The target is a bacterial MazG nucleotide pyrophosphohydrolase domain-containing protein, and the sequence shown may be one domain of it. Its site is a largely helical surface of charged, aromatic and aliphatic residues, and the binder is an antibody Fv.

Target sequence: MTDNEKKDLIKTSWALHAQVERGYLNHQAKQGDDDWLEKQRLLLADMALHLLQTAMLPGEIKSERLRDNLHAVLTISDQFLPQADLKKATEKIYSE

Starting design: VH: QVQLVQSGAEVKKPGASVKVSCKASGYTFTLYTINWVRQAPGQGLEWMGDIDISDGETQYDKKFQGRVTMTRDTSISTAYMELSRLRSDDTAVYYCARGLGGSLGEPGMAVWGQGTTVTVSS VL: DIQMTQSPSFLSASVGDRVTITCRASQGIDDYIAWYQQKPEKAPKRLIYAADLLDSGVPSRFSGSGSGTEFTLTISSLQPEDFATYYCQQGYDYPWTFGQGTKLEIK

Folding the sequences together gives this model.
């Protein structure tokens, strides 16, 4: 993948982020509401776009940004995969 | 409900310091930057610097290097800007604004605080 | 530092007019530019980013174009609420410099 193709992917992610964030901001659910996980689905998509940007940035991946990206994704995903105990994985990301 | 709420107006004497706070809500604070922009009365916008919330790394405009310090406290989702050795020409409205930072981020800032007026007079 | 020069600095126009504001970068910035509207005593509002992408909730009469060093903001049919000051800002390299502003007033 060329550097121009990576830049095009990153630019596309800006518009996708705007759409997803608008959906999240318009969603009224609070923790405990029946539709809380639907709101969290939008936040998970937002986190995936941040990870895409980290992965596609030209040059070496910035480790601290990658750790924060993965922490966010795992934290949100834990609500969807409670039996996987993803909290343990989040602890290992920063154990260096 | 993405919001940046800033601390209240300040009146300072020359030589003093001011510290403005910017509390973020409604989004994952550590994945973004906070920029600080000021605007003197009747003047344009002036970028002062930003802070990457994940690691605390800062970038300052050379005009403010040595007088400005930008920090954050992730436990309360709050960013700070401190400007020291104030002069009368530091009288301005100071804004915080959320960005993505570096070459990762889209240009510009979509979310702004309400502004904090700092008046420096003898 | 990348310098952003807006023209004109001041513009007088009537409701319904087509208005164009130009921003020139001192070096190539690809499409890494944003446009803002600011009304008195309010924070700036981003209208356009990446040269031509409209922010959510911004009326379609606003558009942006350009790449490299020359960029334009166009208002296709000026409305009463569009009288404000407009700024460009580059996002290509630190520091994130702004243009000096264009004040748009009613004729």
């Amino acid at each position: 993948m060329t550097d121009n193709e990576k830049k095009d992917l990153i630019k596309t992610s800006w518009a996708l982020h705007a759409q997803v964030e608008r959906g999240y901001l318009n969603h009224q659910a609070k923790q405990g509401d029946d539709d809380w996980l639907e709101k969290q689905r939008l936040l998970l998509a937002d986190m995936a776009l941040h990870l895409l940007q980290t992965a596609m940035l030209p040059g070496e991946i910035k480790s601290e940004r990658l750790r924060d990206n993965l922490h966010a994704v795992l934290t949100i995903s834990d609500q969807f995969l409670p039996q996987a105990d993803l909290k343990k994985a989040t602890e290992k990301i920063y154990s260096e | 409900q993405v919001q940046l709420v800033q601390s209240g107006a300040e009146v300072k004497k020359p030589g003093a310091s001011v510290k403005v706070s910017c509390k973020a809500s409604g989004y994952t604070f550590t994945l973004y930057t906070i920029n600080w922009v000021r605007q003197a009365p009747g003047q344009g916008l002036e970028w002062m610097g930003d802070i990457d919330i994940s690691d605390g790394e800062t970038q300052y405009d050379k005009k403010f290097q040595g007088r400005v310090t930008m920090t954050r406290d992730t436990s309360i989702s709050t960013a700070y800007m401190e400007l020291s050795r104030l002069r009368s020409d530091d009288t301005a409205v100071y804004y915080c604004a959320r960005g993505l930072g570096g070459s990762l981020g889209e240009p510009g800032m979509a979310v702004w605080g309400q502004g904090t007026t700092v008046t420096v007079s003898s | 530092d990348i310098q952003m020069t807006q023209s004109p600095s001041f513009l007088s126009a009537s409701v319904g007019d087509r208005v164009t504001i130009t921003c020139r970068a001192s070096q190539g910035i690809d499409d890494y530019i944003a446009w803002y509207q600011q009304k008195p005593e309010k924070a700036p509002k981003r209208l356009i980013y990446a040269a031509d992408l409209l922010d959510s909730g911004v009326p379609s009469r606003f558009s942006g174009s350009g790449s490299g060093t020359e960029f334009t903001l166009t208002i296709s049919s000026l409305q009463p609420e569009d009288f404000a000051t407009y700024y460009c800002q580059q996002g290509y390299d630190y520091p994130w410099t702004f243009g000096q502003g264009t004040k748009l007033e009613i004729k």

All structures and binding outcomes here are computed rather than measured. Numbering runs sequentially along each chain, and the baseline is the best design so far.

## Round 1: light-chain 49

The binder bearing Y to L at light-chain position 49 is predicted to perform like the baseline, here the starting design. This framework tyrosine only grazes target W14, A15 and A18, and leucine still brushes W14, so little seems at stake. Tyrosine stays.

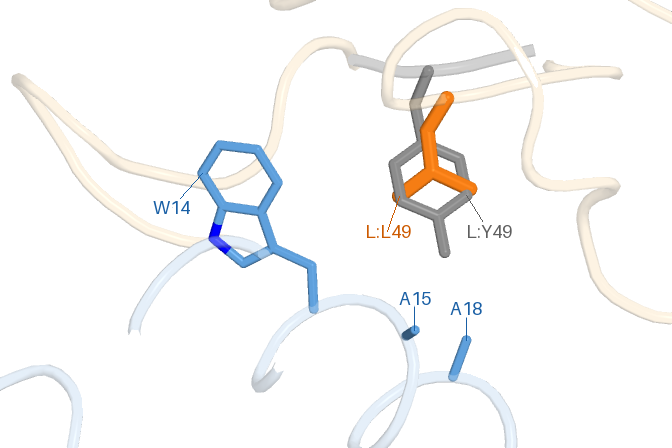
Y to L at light-chain 49 beside target W14, A15 and A18, with the old side chain gray, the new orange and the target blue. Here and below, any dashes link polar atoms that lie close in one sampled model; some don't hold up in repeat predictions, and the text doesn't count them.

## Round 2: heavy-chain 52 and 104

Following D to W at heavy-chain position 52 and L to Y at 104, the target is predicted to be bound better than by the baseline. In CDR-H2, tryptophan lies against target R65, where aspartate had no steady partner. In CDR-H3, tyrosine reaches target K7 and P58, replacing leucine's contacts with L57 and R65 and its backbone hydrogen bond to W14. Aromatic rings suit both arginine and proline, but neither substitution can be credited alone. Both are kept.

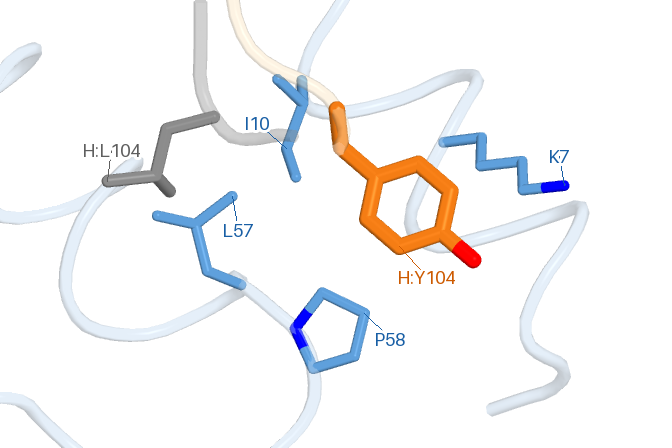
L to Y at heavy-chain 104 near target K7, I10, L57 and P58, with the old binder overlaid on the new pose.

## Round 3: heavy-chain 30

With T to H at heavy-chain position 30, predicted binding stays where it was. Both residues rest against target D68 from CDR-H1. Histidine adds a hydrogen bond to its backbone, perhaps only repaying the cost of displacing water. Threonine remains.

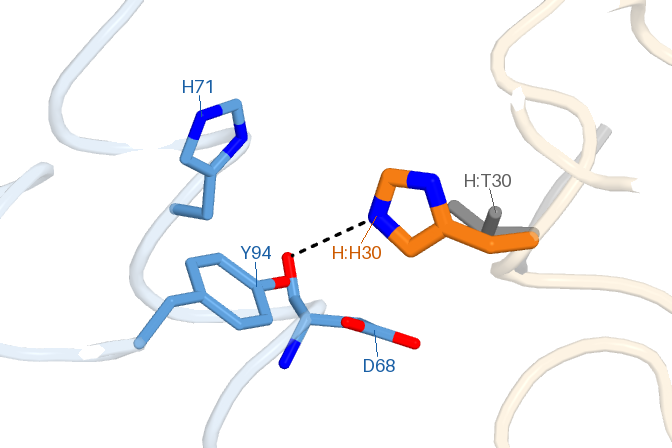
T to H at heavy-chain 30, with target D68, H71 and Y94.

## Round 4: light-chain 50

The binder bearing A to W at light-chain position 50 is predicted to underperform the baseline. This CDR-L2 alanine fits against target K11 and W14, whereas tryptophan touches only K11. Heavy-chain E106 and P107 also lose W14, suggesting that the bulk disturbs the surrounding packing. Alanine is retained.

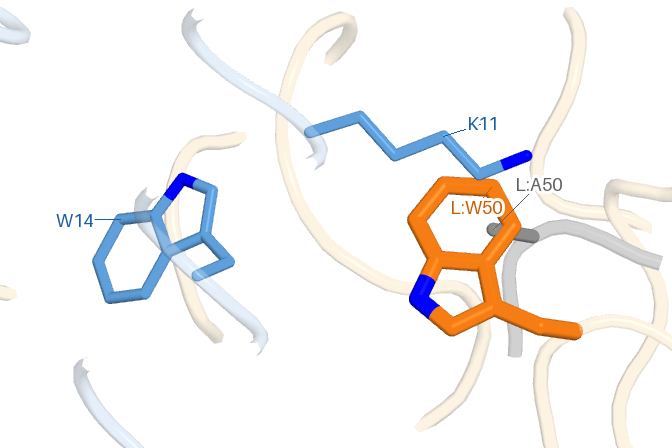
A to W at light-chain 50, with target K11 and W14.

## Round 5: heavy-chain 106

Following E to K at heavy-chain position 106, the target is predicted to be bound far worse. The CDR-H3 glutamate lies against target W14, but the variant cannot be placed reliably, so its contacts offer no explanation. Glutamate stays.

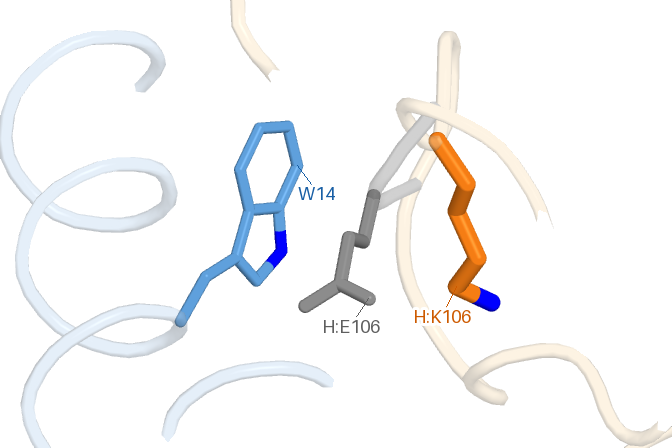
E to K at heavy-chain 106 beside target W14, with the variant overlaid on the earlier pose.

## Round 6: heavy-chain 98

With R to G at heavy-chain position 98, modelled binding gets worse. CDR-H3 loses its salt bridge to target E21, the pose shifts, and heavy-chain T30 and S54 lose their packing against target D68 and R65, respectively. Arginine probably helps orient the binder, and it is retained.

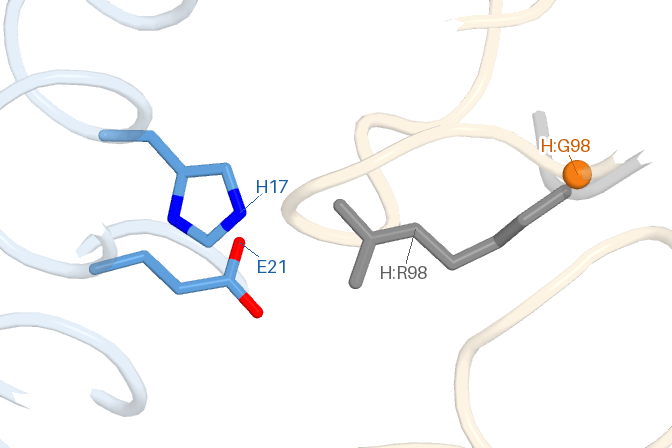
R to G at heavy-chain 98, with target H17 and E21.

## Round 7: heavy-chain 28

The binder bearing T to F at heavy-chain position 28 is predicted to outperform the baseline. This CDR-H1 threonine scarcely reaches target M47, while phenylalanine covers L43, M47, A72 and I76. Burying this hydrophobic patch plausibly explains the gain, alongside new hydrogen bonds from heavy-chain S54 to target E64, R65 and D68. Phenylalanine is carried forward.

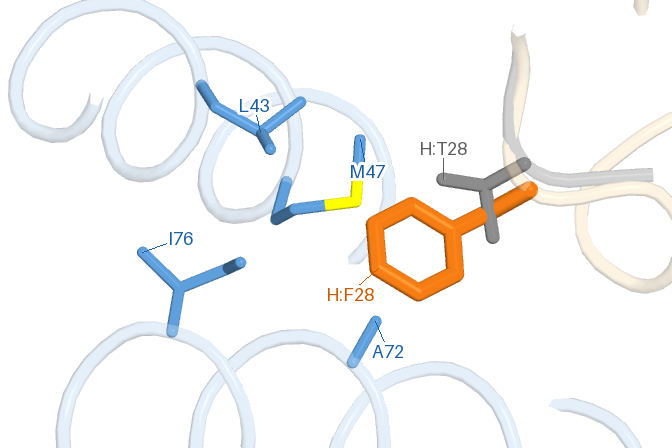
T to F at heavy-chain 28, with target L43, M47, A72 and I76.

## Round 8: heavy-chain 100, 103 and 104

Following L to M at heavy-chain position 100, S to Y at 103 and Y to P at 104, the target is predicted to be bound better. Methionine preserves the contact with target H17. Tyrosine spreads over target I10, L57 and P58, where serine only skimmed L57. Proline keeps target K7 and I10, gives up P58 and may stiffen CDR-H3. Their separate contributions are unknown, and the gain comes despite lost hydrogen bonds from heavy-chain Y32 to target H17 and E21. All three are kept.

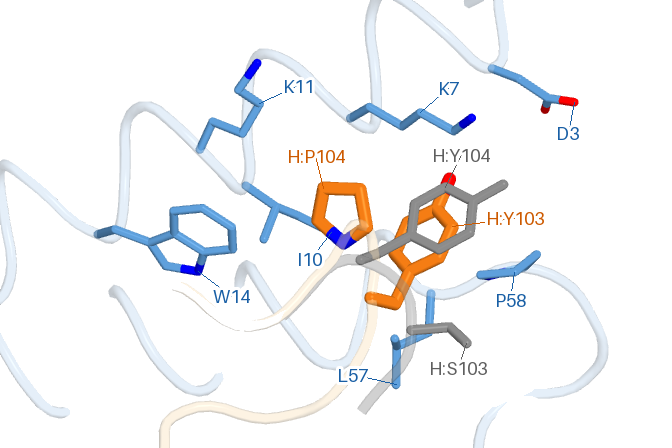
S to Y at heavy-chain 103 and Y to P at 104, near target K7, I10, L57 and P58.

## Round 9: light-chain 32

With Y to R at light-chain position 32, predicted binding improves. The CDR-L1 tyrosine contacts target K11 and W14; arginine keeps W14 and hydrogen-bonds to the backbone of K7. Light-chain D30 gains a salt bridge to target K7, and heavy-chain M100 reaches W14. Arginine's long side chain seems able to combine packing with hydrogen bonding here, and it joins the baseline.

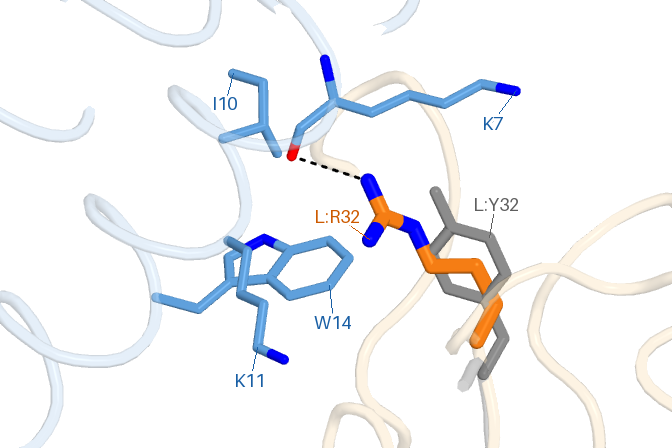
Y to R at light-chain 32, with target K7, I10, K11 and W14.

## Round 10: heavy-chain 31 and 100, light-chain 49

The binder bearing L to R at heavy-chain position 31, M to Y at heavy-chain 100 and Y to L at light-chain 49 is predicted to fall far below the baseline. In CDR-H1, arginine keeps leucine's contacts, adding a salt bridge to target D68 and a hydrogen bond to N69. The new tyrosine adds target H50 and Q53, while light-chain L49 loses A15 and only grazes W14. Added contacts evidently guarantee nothing, and the cause cannot be isolated. None is kept.

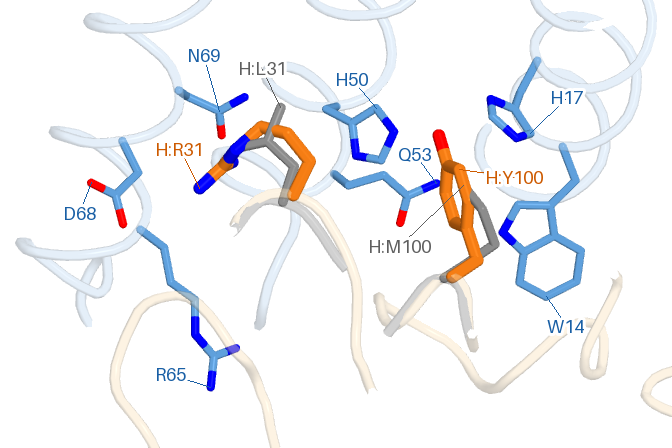
L to R at heavy-chain 31 and M to Y at 100, near target H50, Q53, D68 and N69.

## Round 11: heavy-chain 32

Following Y to T at heavy-chain position 32, the target is predicted to be bound far worse. This CDR-H1 tyrosine sits against target H17 and H50 and hydrogen-bonds to H50. Threonine hardly reaches H50 and is probably too short for either role. Tyrosine stays.

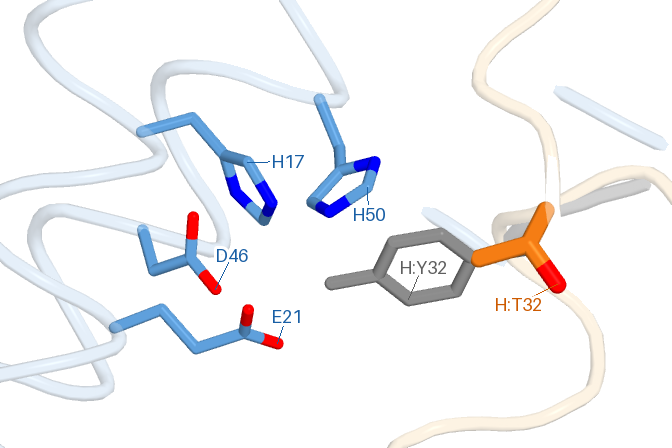
Y to T at heavy-chain 32, with target H17, E21, D46 and H50.

## Round 12: heavy-chain 107

With P to F at heavy-chain position 107, modelled binding gets much worse. Phenylalanine keeps this CDR-H3 contact with target W14 and adds K11, but light-chain D30 and R32 lose their bonds to target K7, and R32 leaves W14. The ring appears to crowd out the light chain, and proline remains.

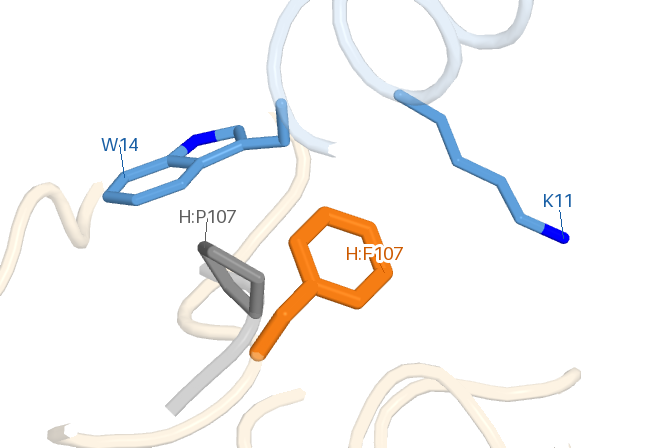
P to F at heavy-chain 107, with target K11 and W14.

## Round 13: light-chain 49

The binder bearing Y to P at light-chain position 49 is predicted to perform far below the baseline. Tyrosine now lies against target W14 and A15, whereas proline makes no lasting contact, and light-chain A50 loses its backbone hydrogen bond to target K11. Since leucine is tolerated in round 1, either proline distorts the backbone or tyrosine has become more important, or perhaps both. Tyrosine is retained.

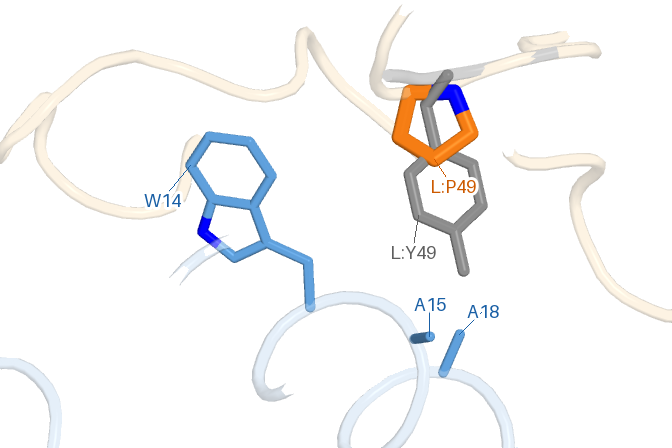
Y to P at light-chain 49, with target W14, A15 and A18.

## Round 14: heavy-chain 105

Following G to L at heavy-chain position 105, the target is predicted to be bound far worse. Glycine just brushes target W14, while leucine reaches Q53 and L57. However, heavy-chain Y103 loses target L57, heavy-chain M100 loses W14, and heavy-chain L31 loses its backbone hydrogen bond to H50. The added side chain probably rearranges CDR-H3. Glycine stays.

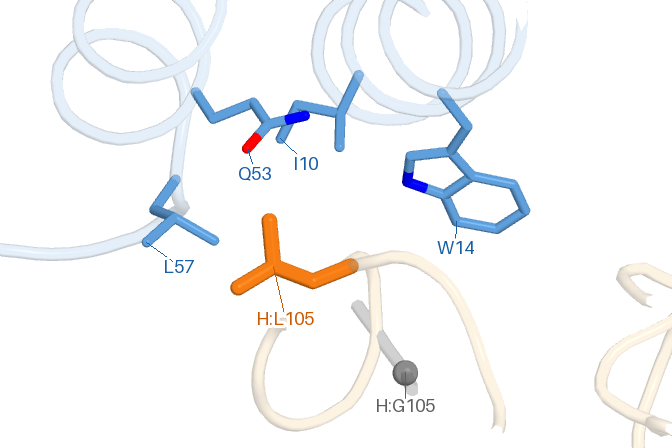
G to L at heavy-chain 105 near target W14, Q53 and L57, with the old binder overlaid on the new pose.

## Round 15: heavy-chain 55

With D to R at heavy-chain position 55, predicted binding gets much worse. The CDR-H2 aspartate forms a salt bridge with target R65. Arginine pairs with target E64 and D68 instead, but brings a positive charge close to R65. The pose shifts and heavy-chain F28 loses target M47 and A72, losses that plausibly outweigh the new pairs. Aspartate remains.

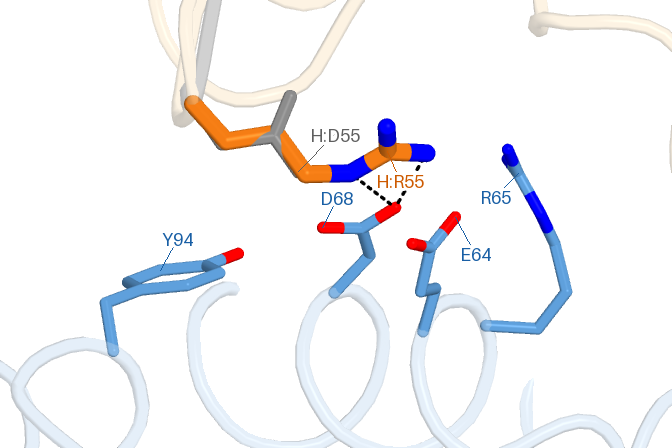
D to R at heavy-chain 55 near target E64, R65, D68 and Y94, with the old binder overlaid on the new pose.

## What the predictions favor

The best design comes from round 9 and is predicted to bind far better than the start, with a confidently modelled interface. It carries heavy-chain F28, W52, M100, Y103 and P104, and light-chain R32.

Final design: VH: QVQLVQSGAEVKKPGASVKVSCKASGYFFTLYTINWVRQAPGQGLEWMGDIWISDGETQYDKKFQGRVTMTRDTSISTAYMELSRLRSDDTAVYYCARGMGGYPGEPGMAVWGQGTTVTVSS VL: DIQMTQSPSFLSASVGDRVTITCRASQGIDDRIAWYQQKPEKAPKRLIYAADLLDSGVPSRFSGSGSGTEFTLTISSLQPEDFATYYCQQGYDYPWTFGQGTKLEIK

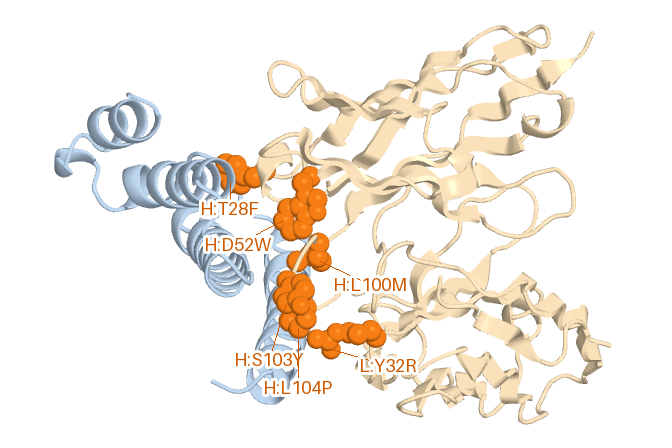
The final complex, with the target pale blue, the binder pale orange and side chains that differ from the start as orange spheres.

On the heavy chain, the predictions favor an aromatic ring at 28 for the hydrophobic patch around target M47, and tyrosine at 32 for target H17 and H50. They also favor complementary charges, with heavy-chain R98 facing target E21 and heavy-chain D55 facing target R65. Heavy-chain W52, M100, Y103 and P104 supply further packing, although each is supported only in combination.

Around target K7, K11 and W14, the preferred arrangement is light-chain R32 beside acidic neighbors, with compact residues at light-chain 50 and heavy-chain 105 and 107. The predictions disfavor bulk at those three positions, proline at light-chain 49, and charge reversal at heavy-chain 55 or 106. Filling unused surface appears more promising than adding contacts that displace existing ones.